A nanobody against 4-hydroxybenzoyl-CoA thioesterase

The binder covers a patch of beta strands and adjoining loops on 4-hydroxybenzoyl-CoA thioesterase from Verrucomicrobiota, a surface that mixes hydrophobic, polar and charged side chains. Every structure and outcome here is computed, and none is measured.

Target sequence: MEVSDRCRISTDIRVMYFDTDAGGVVHNIVYLRFIETARTLLAMNMGMSFEEIKRTQIHPVVVRTEIDYKRPAVLGDIVVVNGWLAETTPARFWVEFEIVRPSDSTLLVKCRQSLALVQMPAGKLIRLPEGFPENFVMPAA

Starting nanobody: EVQLVESGGGVVQPGGSLRLSCVASRILSGSDRMAWYRQTPGNQRDWLATILRFGKVVYADSVKGRFTVSRDNAKNTVYLQMNSLRPEDTALYYCRDSDDGYWGQGTLVTVSS

Co-folded model of the target and the binder:
């Protein structure tokens, strides 16, 4: 299945001391920070930059996270987070992530998140704009 | 039932180029992740590169800048383009499907004058 360049992202992360427990193994919560990094970059790639979110007051919000921890990352690992838009409905979209250690080609984590768009300050759920995801532009302020 | 077949090995002079292919007999589980390794006698297999989902490739430092991995999804084939070959690149080269742990049979590359 082909995912357009606009709707996918890949980013490298080095595992640091603050990511790990006393045994040098990444805490399960930390993988969600790696995923958030990738999700933020993906959103920017799709046209939801920090500036555009601030201008429009339309925020992507995670509604549900499903995560499988398959193998641990350890201190000093370089991992790659791949993220992509997997599915849309009129009101929600799903993003999938894989965290891989390339040096032994190991899949570490799989994750799937559903998101909604929320109009601030009211906090109101809104439908996905016309053209989402391929031709999406943030609406005028 | 899953088979990986490497090909394209041979004898080449130092500074030369060679392109290896890895063909899968069917779509592999986790087909978005394939890796290249090489092995000299008496040593462990050395990781060379991994091609990830959407075509991102990560290389070992020893081959970065000289080797390039690409994929043709329509043919279930992963390529290893080897440039600026050196005698120390002489080895048996393997591809691997990282999700299922299958190895190919290997293809021999000899770099010699």
């Amino acid at each position: 299945m082909e995912v357009s360049d606009r709707c996918r992202i890949s980013t490298d992360i080095r595992v640091m001391y603050f990511d790990t427990d006393a045994g040098g193994v990444v805490h399960n919560i930390v993988y969600l920070r790696f995923i958030e990094t990738a999700r933020t970059l993906l959103a920017m790639n799709m046209g939801m930059s920090f500036e555009e979110i601030k201008r429009t007051q339309i925020h992507p919000v995670v509604v549900r996270t499903e995560i499988d921890y398959k193998r641990p990352a350890v201190l000093g690992d370089i991992v790659v987070v791949n993220g992509w838009l997997a599915e849309t409905t009129p009101a929600r979209f799903w993003v999938e992530f894989e965290i891989v250690r390339p040096s032994d080609s190991t899949l570490l984590v799989k994750c799937r998140q559903s998101l909604a768009l929320v109009q601030m300050p009211a906090g109101k759920l809104i439908r996905l704009p016309e053209g989402f995801p391929e031709n999406f532009v943030m609406p005028a302020a | 039932e899953v088979q990986l077949v490497e090909s394209g090995g041979g004898v080449v002079q130092p500074g030369g180029s060679l392109r290896l292919s890895c063909v899968a007999s069917r779509i592999l589980s986790g087909s978005d992740r394939m890796a290249w390794y090489r092995q000299t006698p008496g040593n462990q297999r050395d990781w060379l590169a991994t091609i990830l989902r959407f075509g991102k490739v990560v290389y070992a430092d020893s081959v970065k800048g000289r080797f390039t991995v690409s994929r043709d999804n329509a043919k279930n084939t992963v390529y290893l383009q080897m440039n600026s070959l050196r005698p120390e690149d002489t080895a048996l080269y393997y591809c691997r499907d990282s999700d299922d742990g299958y190895w190919g049979q290997g293809t021999l590359v000899t770099v010699s004058s």

Numbering is sequential along each chain and follows no antibody scheme. At the start, the binder's CDR2 lies across the strands, with Leu52 on target Val80 and Val100. Binder Trp47, in the framework, meets the target loop at Pro102 and Ser103. This design is the first running best.

Step 1 mutates binder phenylalanine 54 to leucine. This CDR2 ring rests against target Val3, Arg8 and Trp84. The predicted interface is far worse than that of the running best, so phenylalanine stays. Leucine still meets Arg8 and Trp84 and adds a backbone hydrogen bond to Arg8, but loses Val3. The larger, flat ring probably fills this site better.

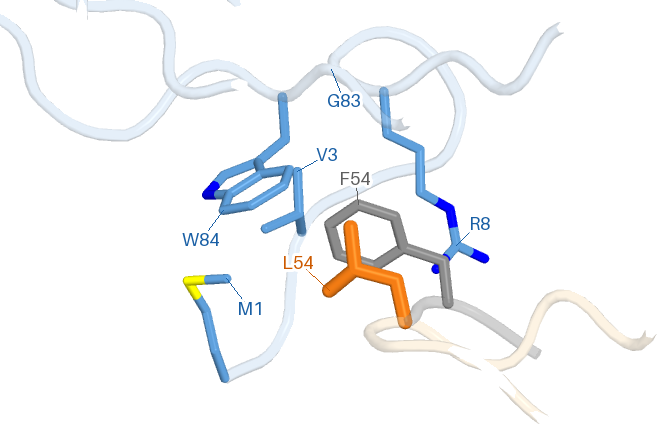
Phenylalanine 54 to leucine, with the old side chain gray, the new one orange, and target residues including Val3, Arg8 and Trp84 blue. Only one of the repeated predictions is pictured each time, with dashes for its possible hydrogen bonds; the text follows the consensus of the predictions, so the two can differ.

Step 2 combines arginine 53 to methionine with phenylalanine 54 to lysine. Beside the ring just described, binder Arg53 lies against target Trp84 and forms a salt bridge with Glu98. Given these mutations, the binder is expected to bind far worse, and both are dropped. The variant cannot be placed reliably on the target, so its contacts are unknown. Losing both the salt bridge and the aromatic packing is a plausible cause, though their shares cannot be separated.

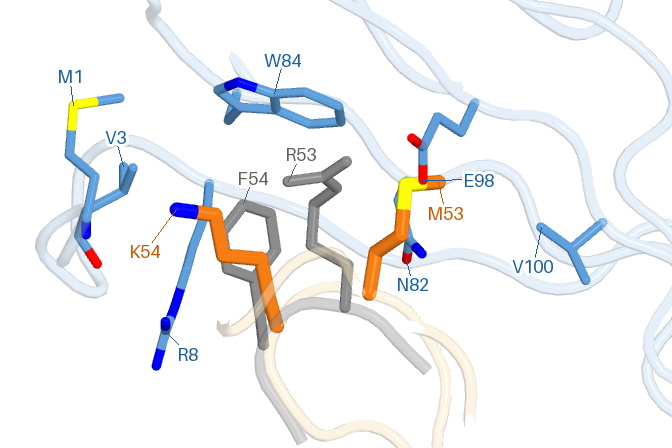
Arginine 53 to methionine and phenylalanine 54 to lysine, overlaid on the earlier design's pose near target Val3, Arg8, Trp84 and Glu98.

Step 3 changes serine 31 to alanine in CDR1 and glycine 55 to aspartate in CDR2. Neither original residue touches the target consistently. In predicted binding, the pair makes the binder superior to the running best, and both mutations carry forward. The new residues also lack stable contacts, although binder Thr50 gains a hydrogen bond to target Ser105. A shift in loop conformation is possible, but neither mutation can be credited alone.

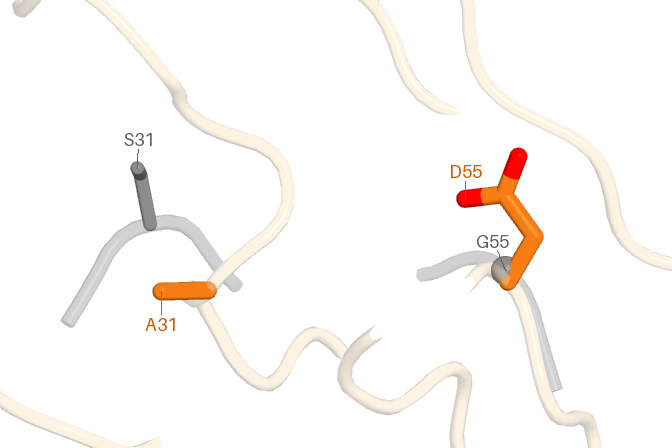
Serine 31 to alanine and glycine 55 to aspartate, with the old binder overlaid on the new pose.

Step 4 mutates threonine 50 to isoleucine in CDR2. The threonine sits against target Pro102 and Ser105, hydrogen bonding to the Pro102 backbone and to Ser105. Predicted binding is diminished, and threonine is retained. Isoleucine touches the same residues without the hydrogen bonds, suggesting that a bulkier, nonpolar side chain is a poor match for this loop.

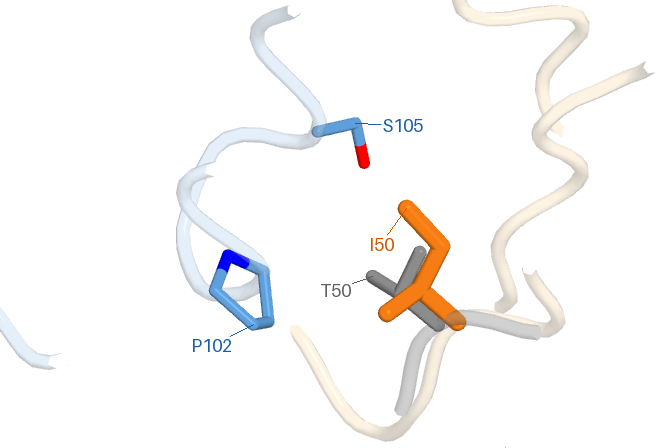
Threonine 50 to isoleucine beside target Pro102 and Ser105.

Step 5 pairs arginine 53 to valine with lysine 56 to arginine. Binder Arg53 engages target Trp84 and Glu98, while Lys56, also in CDR2, touches target Val80 and forms a salt bridge with Asp12. This sequence is expected to bind more loosely and is set aside. Valine contacts target Asn82 and Glu98 but loses Trp84 and the charge pairing. Arg56 keeps the Asp12 bridge and trades Val80 for a hydrogen bond to target Ser10, and binder Phe54 picks up target Met1. The loss at position 53 is a likely cause, though it is not isolated here.

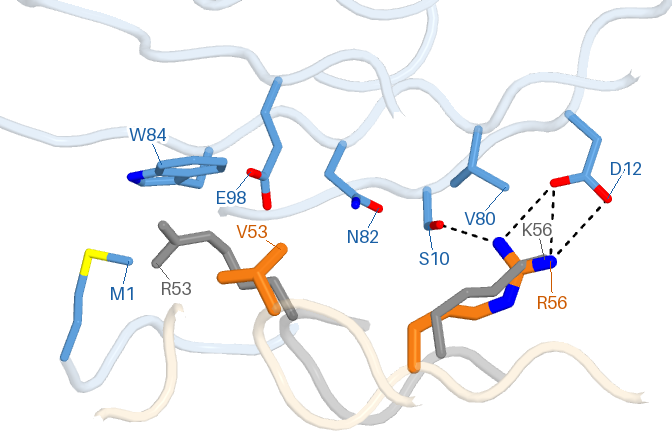
Arginine 53 to valine and lysine 56 to arginine among target Ser10, Asp12, Val80, Asn82, Trp84 and Glu98.

Step 6 changes only arginine 53 to leucine, replacing the partner of target Trp84 and Glu98. The modelled interface is worse than that of the running best, so arginine stays. Leucine lies against target Asn82, Trp84 and Glu98. Elsewhere, binder Phe54 gains target Met1, and binder Thr50 loses its packing against target Ser105. Hydrophobic contact apparently cannot make up for a positive charge beside Glu98.

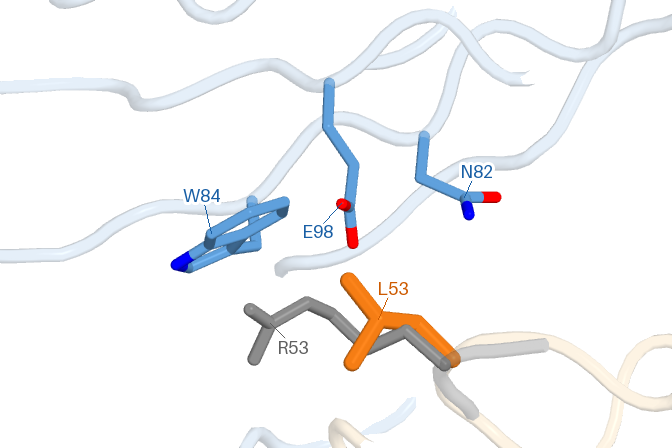
Arginine 53 to leucine beside target Asn82, Trp84 and Glu98.

Step 7 mutates glycine 30 to glutamate in CDR1 and serine 98 to glycine in CDR3. Gly30 has no lasting target contact, while binder Ser98 touches and hydrogen bonds to target Ser105. With this pair the binder is predicted to bind better, and it becomes the running best. Glu30 only grazes target Met1, and Gly98 only brushes Ser105. Binder Lys56 gains contact with target Ser10, while binder Thr50 loses its hydrogen bond to Ser105. These contacts do not clearly explain the gain, but the two lost hydrogen bonds appear dispensable.

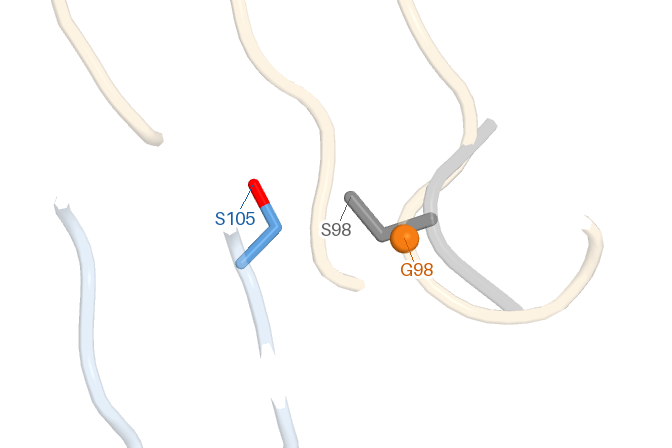
Serine 98 to glycine beside target Ser105.

Step 8 tries arginine 53 to leucine in this new background, where the arginine still meets target Trp84 and Glu98. The mutation is expected to leave the binder inferior to the running best and is discarded. Leucine again contacts Asn82, Trp84 and Glu98 without a salt bridge, supporting the inference that the charge matters.

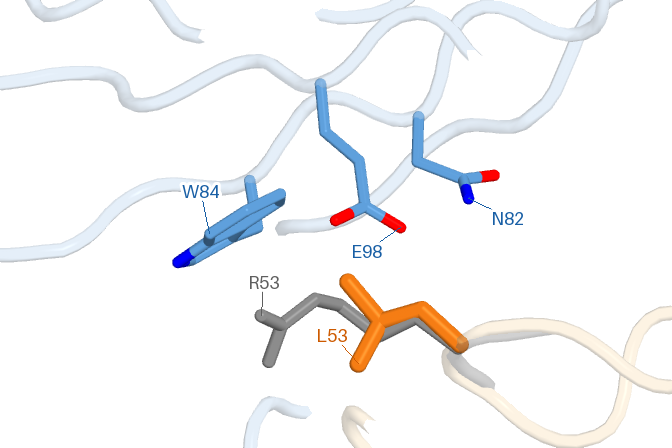
Arginine 53 to leucine with target Asn82, Trp84 and Glu98.

Step 9 changes aspartate 99 to threonine, at a CDR3 position with no consistent target contact. Modelled binding is enhanced, and the mutation carries forward. Threonine makes no stable contact either, but binder Arg96 gains a hydrogen bond to the backbone of target Asp104. Removing a nearby negative charge may free that arginine to turn toward the target.

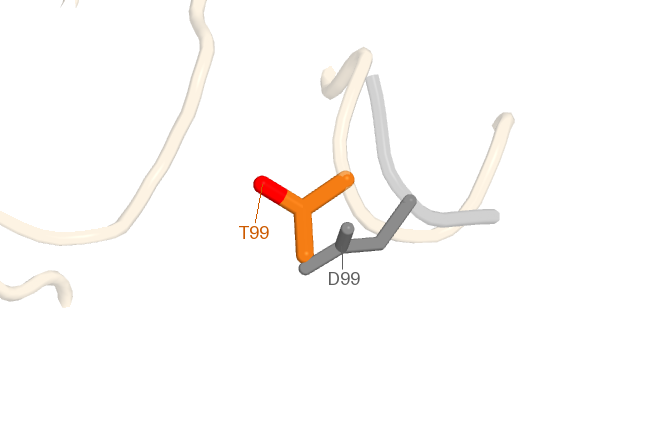
Aspartate 99 to threonine on the binder.

Step 10 mutates valine 58 to methionine in CDR2, where valine rests on target Pro102. The sequence is predicted to bind about as tightly as the running best, which stays unchanged. Methionine keeps Pro102 and also reaches target Asp12 and Val80. The cost of ordering a flexible side chain may offset the added contact.

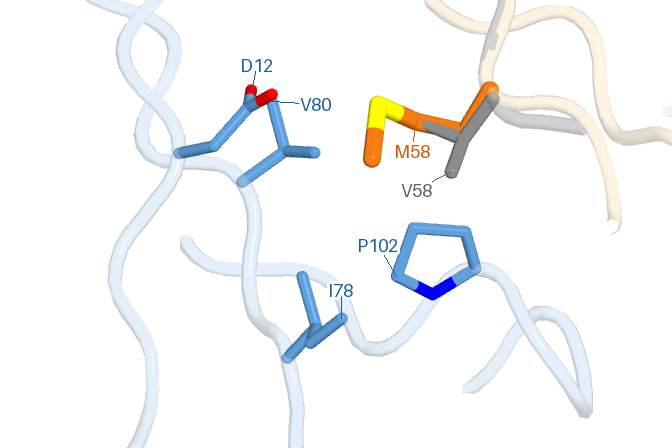
Valine 58 to methionine near target Asp12, Ile78, Val80 and Pro102.

Step 11 changes threonine 50 to asparagine. The threonine now touches target Pro102 and hydrogen bonds to its backbone. The computed interface is worse than that of the running best, so threonine remains. Asparagine preserves both interactions and adds a hydrogen bond to target Ser105, but binder Phe54 loses target Val3. Taken with isoleucine, this suggests that threonine's compact shape matters and that hydrogen bonding alone is insufficient.

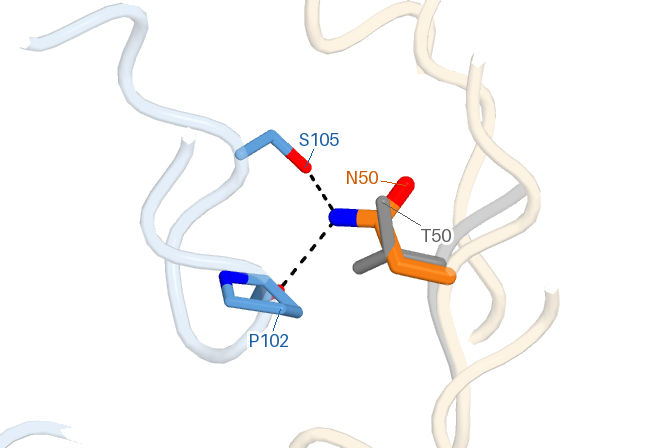
Threonine 50 to asparagine beside target Pro102 and Ser105.

Step 12 mutates arginine 33 to tyrosine in CDR1. The arginine lies along target Val100, Ser105 and Leu107 and hydrogen bonds to the Ser105 backbone. Given tyrosine, the binder is predicted to bind far worse, and the mutation is dropped. The ring meets the same residues, but its hydrogen bond goes to target Glu98 instead. Arginine's flexible stem probably covers the hydrophobic patch while letting its tip reach the backbone.

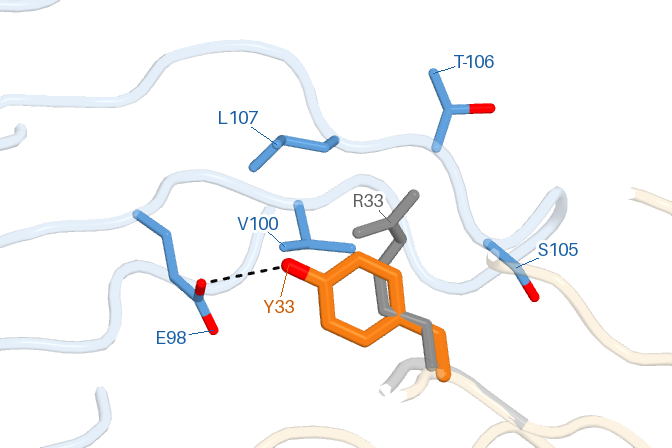
Arginine 33 to tyrosine near target Glu98, Val100, Ser105 and Leu107.

Step 13 combines glutamate 30 to aspartate in CDR1 with glycine 101 to aspartate in CDR3. Neither residue holds a steady target contact in the running best. The pair leaves computed binding on par with that design and is not adopted. Neither aspartate engages the target consistently, which fits the neutral result.

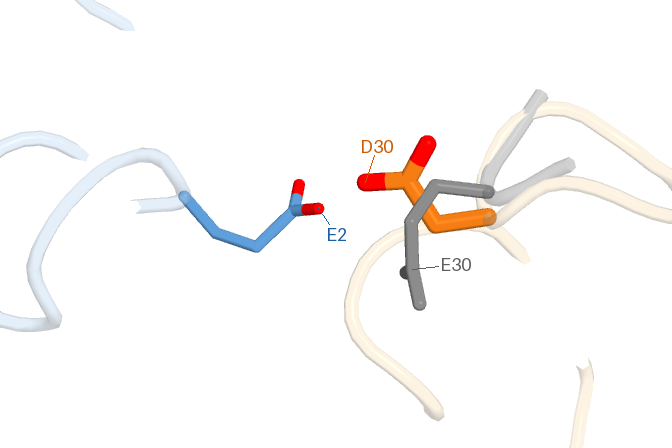
Glutamate 30 to aspartate near target Glu2.

Step 14 mutates arginine 53 to serine, at the position that meets target Trp84 and Glu98. Predicted binding is greatly diminished, and arginine is kept. Serine only skims target Asn82 and Glu98. Leucine at least preserves the Trp84 packing, so losing both packing and charge probably explains the steeper fall.

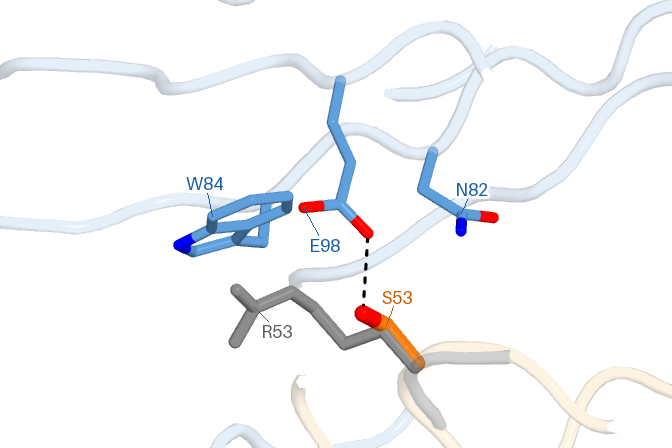
Arginine 53 to serine beside target Asn82, Trp84 and Glu98.

Step 15 pairs arginine 53 to phenylalanine with lysine 56 to arginine. Arg53 engages target Trp84 and Glu98, and Lys56 touches target Ser10 and Val80 while pairing with Asp12. This sequence is expected to bind far more loosely, and neither mutation is kept. Phenylalanine retains only Trp84. Arg56 keeps the Asp12 bridge and hydrogen bonds to Ser10, but leaves Val80. The missing Glu98 bridge probably contributes, while the effect of Arg56 alone is untested.

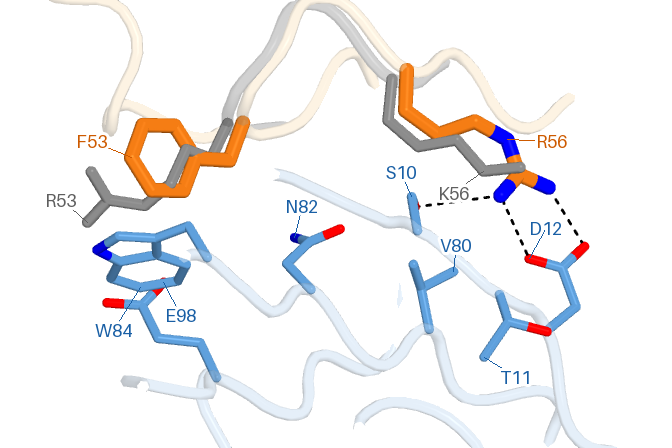
Arginine 53 to phenylalanine and lysine 56 to arginine among target Ser10, Asp12, Val80, Trp84 and Glu98.

The overall best is the design from step 9. It carries glycine 30 to glutamate, serine 31 to alanine, glycine 55 to aspartate, serine 98 to glycine and aspartate 99 to threonine. It is predicted to bind far better than the start, with a confidently modelled interface.

Final sequence: EVQLVESGGGVVQPGGSLRLSCVASRILSEADRMAWYRQTPGNQRDWLATILRFDKVVYADSVKGRFTVSRDNAKNTVYLQMNSLRPEDTALYYCRDGTDGYWGQGTLVTVSS

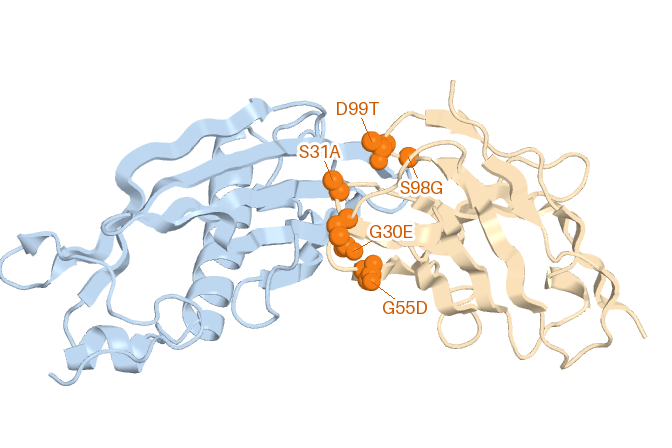
The final complex, with the target pale blue, the binder pale orange and the side chains that differ from the start as orange spheres.

On the target's strands, the predictions favor hydrophobic packing combined with matched charges. Binder position 53 does best with arginine, which spans target Trp84 and Glu98, and position 54 with an aromatic ring against target Val3, Arg8 and Trp84. Binder Leu52 covers target Val80 and Val100, and binder Lys56 pairs with target Asp12, though neither is tested alone.

Along the target loop, the predictions favor hydrogen bonds to the backbone: from binder Arg33 to Ser105, Tyr37 to Ser103, Trp47 and a compact Thr50 to Pro102, and Arg96 to Asp104. Valine suffices at binder position 58. The predictions disfavor uncharged residues at 53, leucine at 54, tyrosine at 33, and isoleucine or asparagine at 50, even where new contacts appear. They favor preserving this core and varying the loop positions around it, where the retained mutations seem to act indirectly.